A binder for this site on the HdeA/HdeB family protein from Thauera faces a problem of mixed chemistry. The target's helices and loops place hydrophobic side chains beside acidic and basic ones, so the binder must cover nonpolar surface without leaving buried charges unpaired.

Target sequence: MKIRPFVCSLALCLGLSAPNAGAEPAQGDEMERARCSGIIDLFVAADPALEKDEQALAAAQDRAYVFLMWAHGYLSGRDGIDFARRPLNQDGITALVGEIYAVCRNDEARLFLDAVKEIR

Starting nanobody sequence: QGQLVESGGGLVQPGGSLRLSCADAGDISSIIYMAWYRQAPGKERELVARIDIRGKISYADFVKGRFTISRDNAKSTLYLQMNSLKPEDTAMYYCARRDYSNLNKIYWGQGTRVTVSA

Predicted structure:
């Protein structure tokens, strides 16, 4: 399956690609077990300034998008839906990536799900 | 965000060496990467070397083992050791920083001039 990047209304600050059709679905427990160290590695891999292999970049971005959308959904459920505060556009996703970096760098061994709860 | 101040440029003969320094007052914990770029007159700015948040180092192909990037966290300073310098290395050399506090911006220093002439 070729990676078929398509532009969607939700843009990852790192050059969003939609999940490609040949990617395996994430396993149900992958989100539950992801640690901040792995999320930071994923965001580094998804950064077009750092990764020059287009296929690896697109795959990392597709995967990062899953975590970002989950985090956005969690925060919206916790705080109430507010697209002025948390836009679903490139600027809003860029801000969310930065917030995740900030909480995850404090303790890289912690679970991603626990770290997201500390985003204000 | 910190301010970036480069130093260590100068005039050197071919085959010589220079060590560039970049003083960085910013918080190291927020760094995604730091890098050296260069720009020769009439050319576009190009990456020379980069060190990322995990310590992974990347060099441009033209470096060919002649340059070494490093960072001293205690001194908050990025270095570029430049050996076996060639006239085509003549350029302004810039320190760059990107951090997660502002993912849309690359912070640039003012640059330091390197001139390699026979």
């Amino acid at each position: 399956m070729k990676i078929r990047p398509f532009v969607c209304s939700l843009a990852l600050c790192l050059g969003l690609s939609a999940p490609n059709a040949g990617a395996e679905p994430a396993q149900g427990d992958e989100m539950e077990r992801a640690r901040c160290s792995g999320i930071i590695d994923l965001f580094v891999a998804a950064d077009p300034a750092l990764e020059k292999d287009e296929q690896a970049l697109a795959a990392a971005q597709d995967r990062a998008y899953v975590f970002l959308m989950w985090a956005h959904g969690y925060l919206s459920g916790r705080d109430g839906i507010d697209f002025a505060r948390r836009p679903l556009n490139q600027d809003g996703i860029t801000a969310l990536v930065g917030e995740i970096y900030a909480v995850c760098r404090n303790d890289e061994a912690r679970l991603f799900l626990d770290a997201v709860k500390e985003i204000r | 965000q910190g301010q970036l101040v480069e130093s260590g440029g100068g005039l050197v003969q071919p085959g010589g060496s220079l060590r560039l320094s970049c003083a960085d007052a910013g918080d190291i914990s927020s760094i995604i990467y730091m890098a050296w770029y260069r720009q020769a007159p009439g050319k576009e700015r190009e990456l020379v070397a980069r060190i990322d948040i995990r310590g992974k180092i990347s060099y441009a192909d033209f470096v060919k083992g002649r340059f070494t990037i490093s960072r001293d966290n205690a001194k908050s300073t990025l270095y570029l050791q430049m050996n076996s310098l060639k006239p085509e290395d003549t350029a302004m050399y810039y320190c760059a920083r990107r951090d997660y506090s502002n993912l849309n911006k690359i912070y640039w220093g003012q640059g330091t001039r390197v001139t390699v002439s026979a």

Every statement about binding here rests on calculations from predicted structures, with nothing measured.

In the starting model, the binder's CDR1 sets Ile32 against target Tyr101 and Tyr33 against target Ala49 and Leu50. In CDR2, Arg50 hydrogen-bonds to that loop's backbone, while Arg54 pairs with target Asp41 and Glu108. CDR3 pairs Arg98 with target Asp47 and lays Tyr100 and Leu103 along a target helix. Each step mutates the current lead, initially this nanobody.

What does p.Ile53Leu do in CDR2?

Result: Predicted binding is essentially unchanged, and the mutation is not kept. Isoleucine rests on target Ile40 and Arg105, whereas leucine meets target Tyr101 in a shifted pose. One set of contacts appears to offset the other.

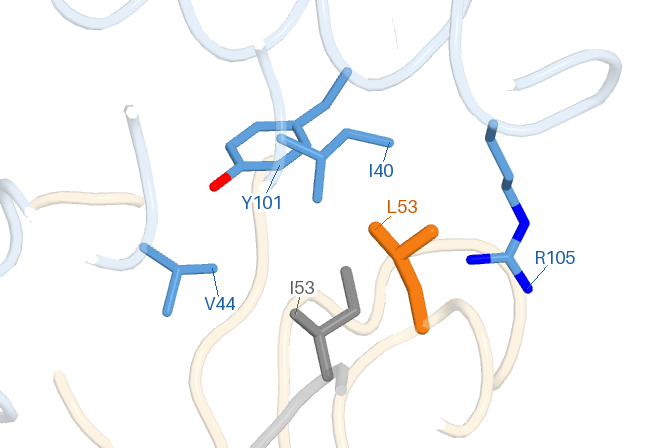
The p.Ile53Leu site, with the old side chain gray, the new one orange, and target Ile40, Tyr101 and Arg105 blue. These views use one predicted model apiece and draw its polar contacts as dashes; only those that persist from model to model count as bonds in the text.

How does p.Arg54Asn in CDR2 fare with p.Leu103Phe and p.Asn104Gly in CDR3?

Result: The combination is expected to reduce affinity sharply, and no reliable complex emerges. Neutral asparagine cannot reproduce the salt bridges to target Asp41 and Glu108, though the other mutations may share the blame.

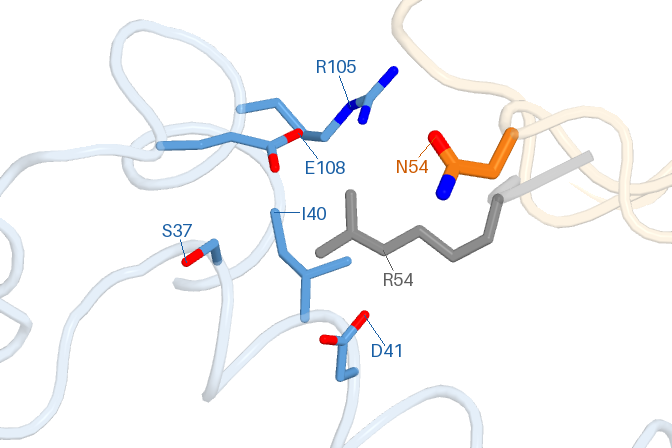
The p.Arg54Asn mutation laid onto the earlier pose, near target Asp41 and Glu108.

Does p.Arg54Lys, which keeps the positive charge, matter?

Result: It is predicted to weaken binding, and the pose becomes uncertain. Besides its salt bridges, arginine bonds to the backbone of target Ser37 and lies against target Ile40. Lysine's single amine probably cannot serve as many partners as the broad guanidinium group.

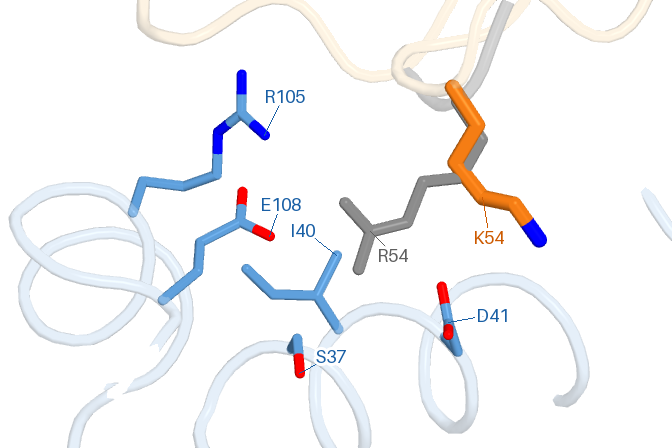
The p.Arg54Lys mutation laid onto the earlier pose, near target Ser37, Asp41 and Glu108.

What follows from p.Ile32Val in CDR1 with p.Arg98Glu and p.Asn104Arg in CDR3?

Result: The calculation strongly disfavors the set and cannot place the binder with confidence. Reversing the charge that pairs with target Asp47 plausibly causes repulsion, but that mutation is not tested alone.

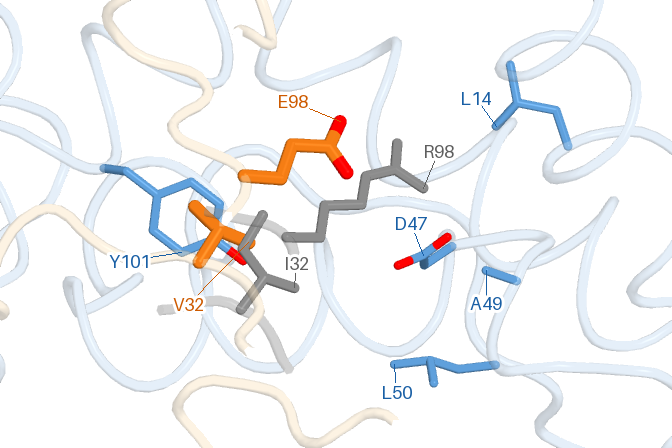
The p.Ile32Val and p.Arg98Glu sites with target Asp47 and Tyr101.

What about p.Leu103Lys in CDR3?

Result: Predicted binding is reduced. Leucine nestles against target Thr94 and Val97, while lysine only grazes target Asp91 and Thr94 as the pose moves. A charged tip seems poorly suited to this largely nonpolar patch.

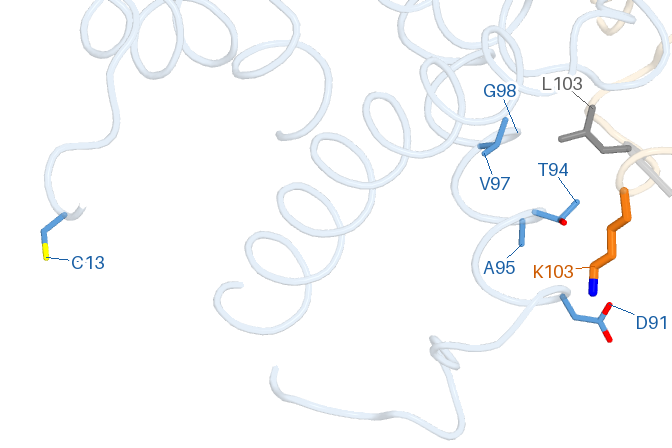
The p.Leu103Lys site with target Asp91, Thr94 and Val97.

How does the design respond to p.Arg50Glu, p.Ile53Glu and p.Arg54Tyr, all in CDR2?

Result: Expected affinity falls steeply, with no dependable pose. Removing two arginines and adding two acids may be costly near the target's carboxylates, although the individual effects cannot be separated.

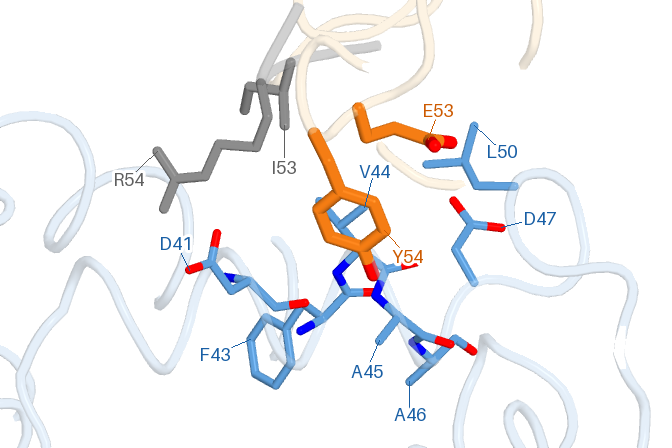
The p.Arg54Tyr and p.Ile53Glu mutations laid onto the earlier pose, with target Asp41, Val44 and Asp47.

What does p.Asn104Leu do by itself in CDR3?

Result: It is predicted to weaken binding greatly, leaving the binder's placement unresolved. Asparagine merely brushes target Thr94, so the contacts do not explain the loss. It may help shape the binder's loop.

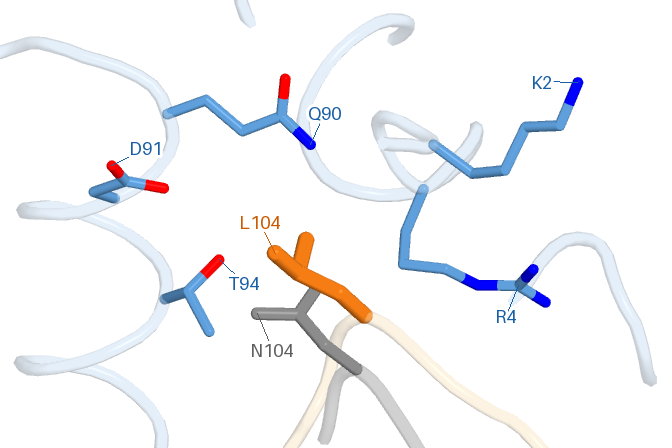
The p.Asn104Leu site with target Gln90, Asp91 and Thr94.

What happens when p.Asp52Trp in CDR2 joins p.Tyr100Leu and p.Asn104Ser in CDR3?

Result: The trio is heavily disfavored by the calculation and yields no trustworthy pose. It adds bulk beside target Leu50, removes a ring from against target Tyr101, Ala102 and Arg105, and again replaces binder Asn104. Any of these could contribute.

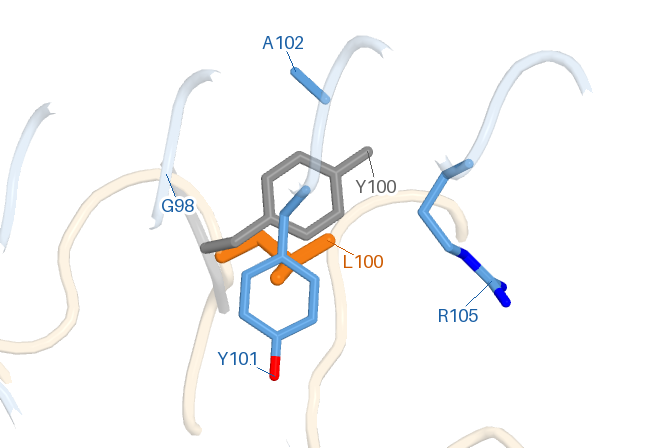
The p.Tyr100Leu mutation laid onto the earlier pose, near target Tyr101, Ala102 and Arg105.

How does a larger ring, p.Tyr100Trp, perform?

Result: It is expected to reduce affinity. Tryptophan keeps contact with target Tyr101 and Ala102 and reaches Gly98, but loses Arg105. The bulkier indole may fit this helix face less well.

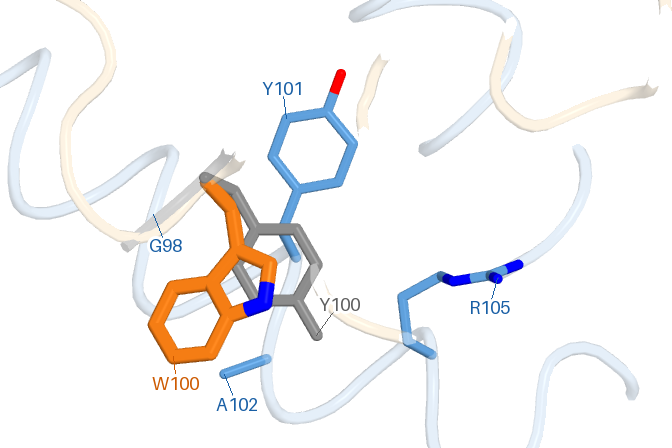
The p.Tyr100Trp site with target Gly98, Tyr101, Ala102 and Arg105.

What comes of p.Ile31Val in CDR1?

Result: Predicted binding is improved, and this variant becomes the current lead. Neither residue touches the target consistently, so direct contacts do not explain why trimming one carbon helps.

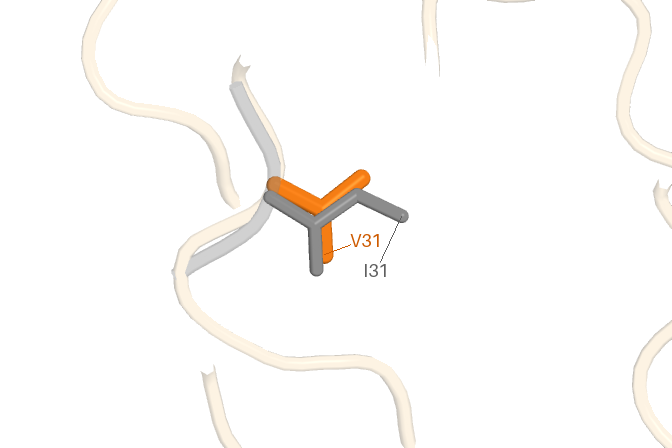
The p.Ile31Val site, with no target residue close enough to draw.

Does p.Lys56Arg in CDR2 make a difference?

Result: Predicted binding stays about level, and the current lead stands. Lysine has no stable target partner here, and arginine only skims target Val44, apparently adding little.

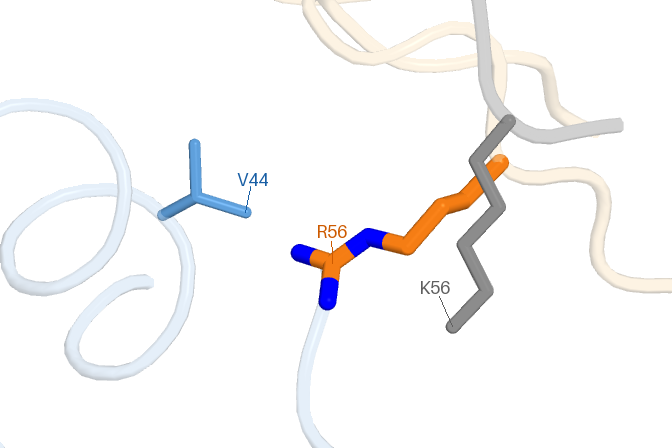
The p.Lys56Arg site with target Val44.

What does p.Ile53Glu do on its own?

Result: The calculation disfavors it. In the current lead, isoleucine lies against target Tyr101 and Arg105. Glutamate instead forms a salt bridge with that arginine, and the binder shifts. The ion pair may not repay the lost packing and the cost of stripping water from a carboxylate.

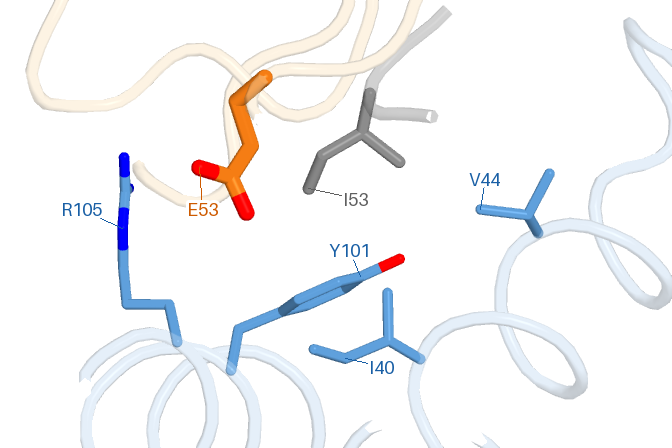
The p.Ile53Glu site with target Tyr101 and Arg105.

And if p.Ile53Glu comes with p.Tyr33Trp in CDR1 and p.Arg98Tyr in CDR3?

Result: Predicted binding is greatly reduced, and the model finds no convincing arrangement. Enlarging the ring beside target Ala49 and Leu50, or losing the salt bridge to target Asp47, may compound the glutamate's cost.

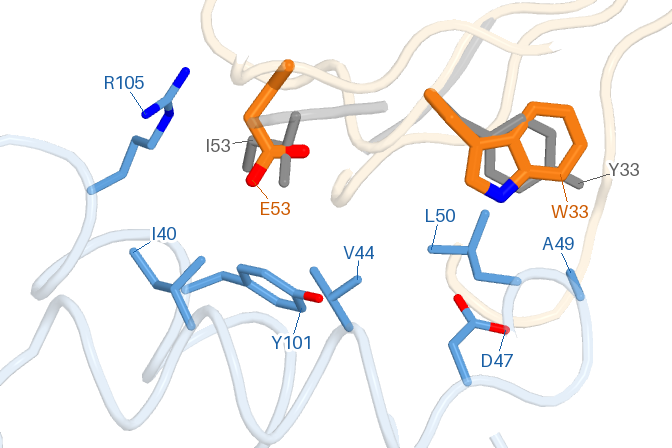
The p.Ile53Glu and p.Tyr33Trp mutations laid onto the earlier pose, with target Ala49, Leu50 and Arg105.

How does p.Leu103Tyr fare in CDR3?

Result: This mutation is predicted to weaken binding. Tyrosine retains target Thr94 and Val97 and adds Tyr101, but the pose moves and contacts around target Ala49 rearrange. As with lysine, the replacement seems to fit less naturally than leucine.

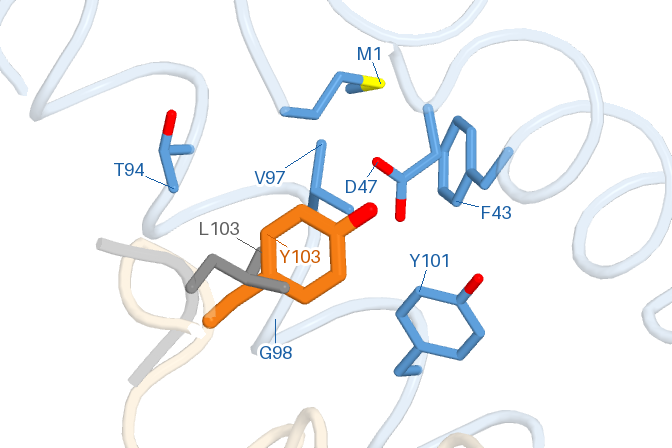
The p.Leu103Tyr site with target Thr94, Val97 and Tyr101.

What do p.Asp52Asn, p.Ile53Leu and p.Gly55Asp do together in CDR2?

Result: They are expected to reduce affinity. Binder position 53 goes from resting on target Tyr101 and Arg105 to glancing contacts only, while position 52 still grazes target Val44 and position 55 has no regular partner. Leucine alone is about neutral in the starting design, so its neighbors may be involved.

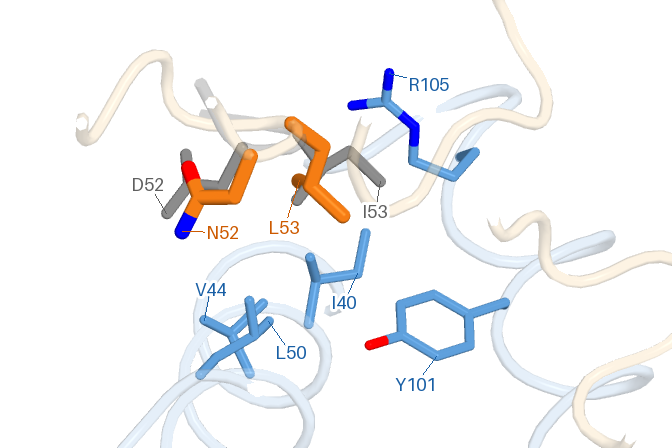
The p.Ile53Leu and p.Asp52Asn sites with target Ile40, Val44 and Arg105.

What is the effect of p.Arg50Phe in CDR2?

Result: It is predicted to strengthen binding and joins Val31 in the current lead. Arginine's hydrogen bonds to the backbone of target Ala49 and Leu50 give way to a ring covering target Val44 and Leu50, which plausibly suits these hydrophobic side chains. Binder Tyr33 now hydrogen-bonds to target Asp47, and framework Tyr37 to the backbone of target Ala49, although binder Arg54 loses its salt bridge to target Glu108.

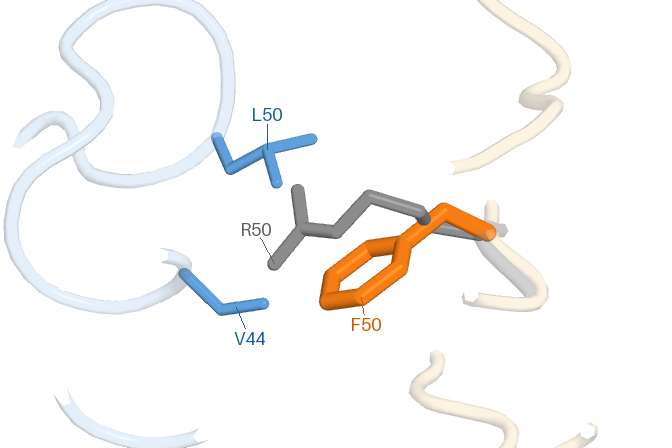
The p.Arg50Phe site with target Val44 and Leu50, the old binder laid onto the new pose.

How do p.Ile32Val, p.Ile53Leu and p.Tyr100Asn, one in each CDR, work together?

Result: The set is expected to enhance affinity, and all three are kept. Val32 stays on target Tyr101, and Leu53 holds target Tyr101 and Arg105 but lets go of Ile40. Asn100 gives up tyrosine's broad packing and its hydrogen bond to target Arg105, bonding instead to the backbone of target Gly98. Binder Leu103 also gains contact with target Tyr101. No single mutation can be credited for this step.

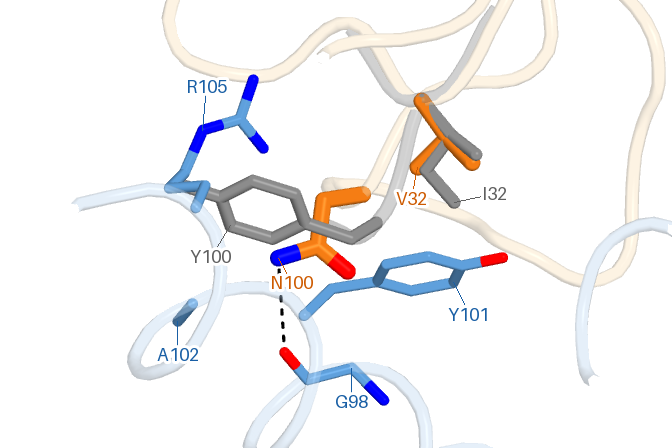
The p.Tyr100Asn and p.Ile32Val sites with target Gly98, Tyr101 and Arg105.

The best design carries p.Ile31Val, p.Ile32Val, p.Arg50Phe, p.Ile53Leu and p.Tyr100Asn. Its predicted binding is far better than the starting nanobody's, and its interface is modelled with confidence.

Final sequence: QGQLVESGGGLVQPGGSLRLSCADAGDISSVVYMAWYRQAPGKERELVAFIDLRGKISYADFVKGRFTISRDNAKSTLYLQMNSLKPEDTAMYYCARRDNSNLNKIYWGQGTRVTVSA

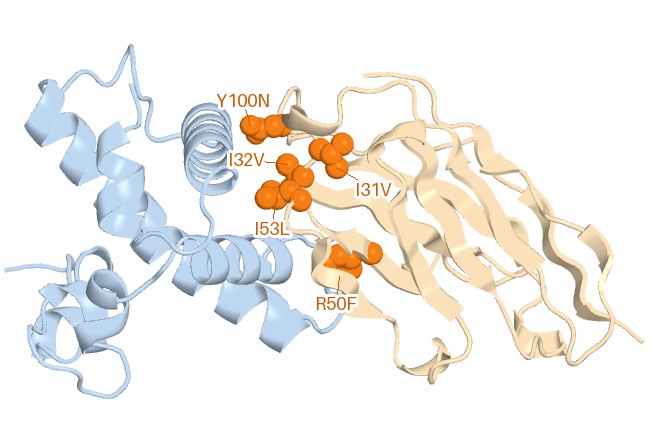
The final complex, with the target pale blue, the binder pale orange and the mutated side chains as orange spheres.

The predictions favor a binder that combines hydrophobic cover with well-placed polar anchors. The cover comes from Phe50 on target Val44 and Leu50, and from aliphatic side chains at binder positions 32, 53 and 103 around target Tyr101. The anchors are Arg54 and Arg98, paired with target Asp41 and Asp47 respectively, with Lys56 also reaching target Asp41 in the final model. Binder Tyr33, Tyr37 and Asn100 add hydrogen bonds, though asparagine is favored only as part of a combination. Valine is preferred to isoleucine at binder position 31, whose backbone ends up bonded to target Arg105.

The calculations argue against replacing binder Arg54, even with lysine, or disturbing Asn104 despite its faint contact. They also disfavor glutamate at binder position 53, tryptophan at 100, and lysine or tyrosine at 103, even where these make a new contact.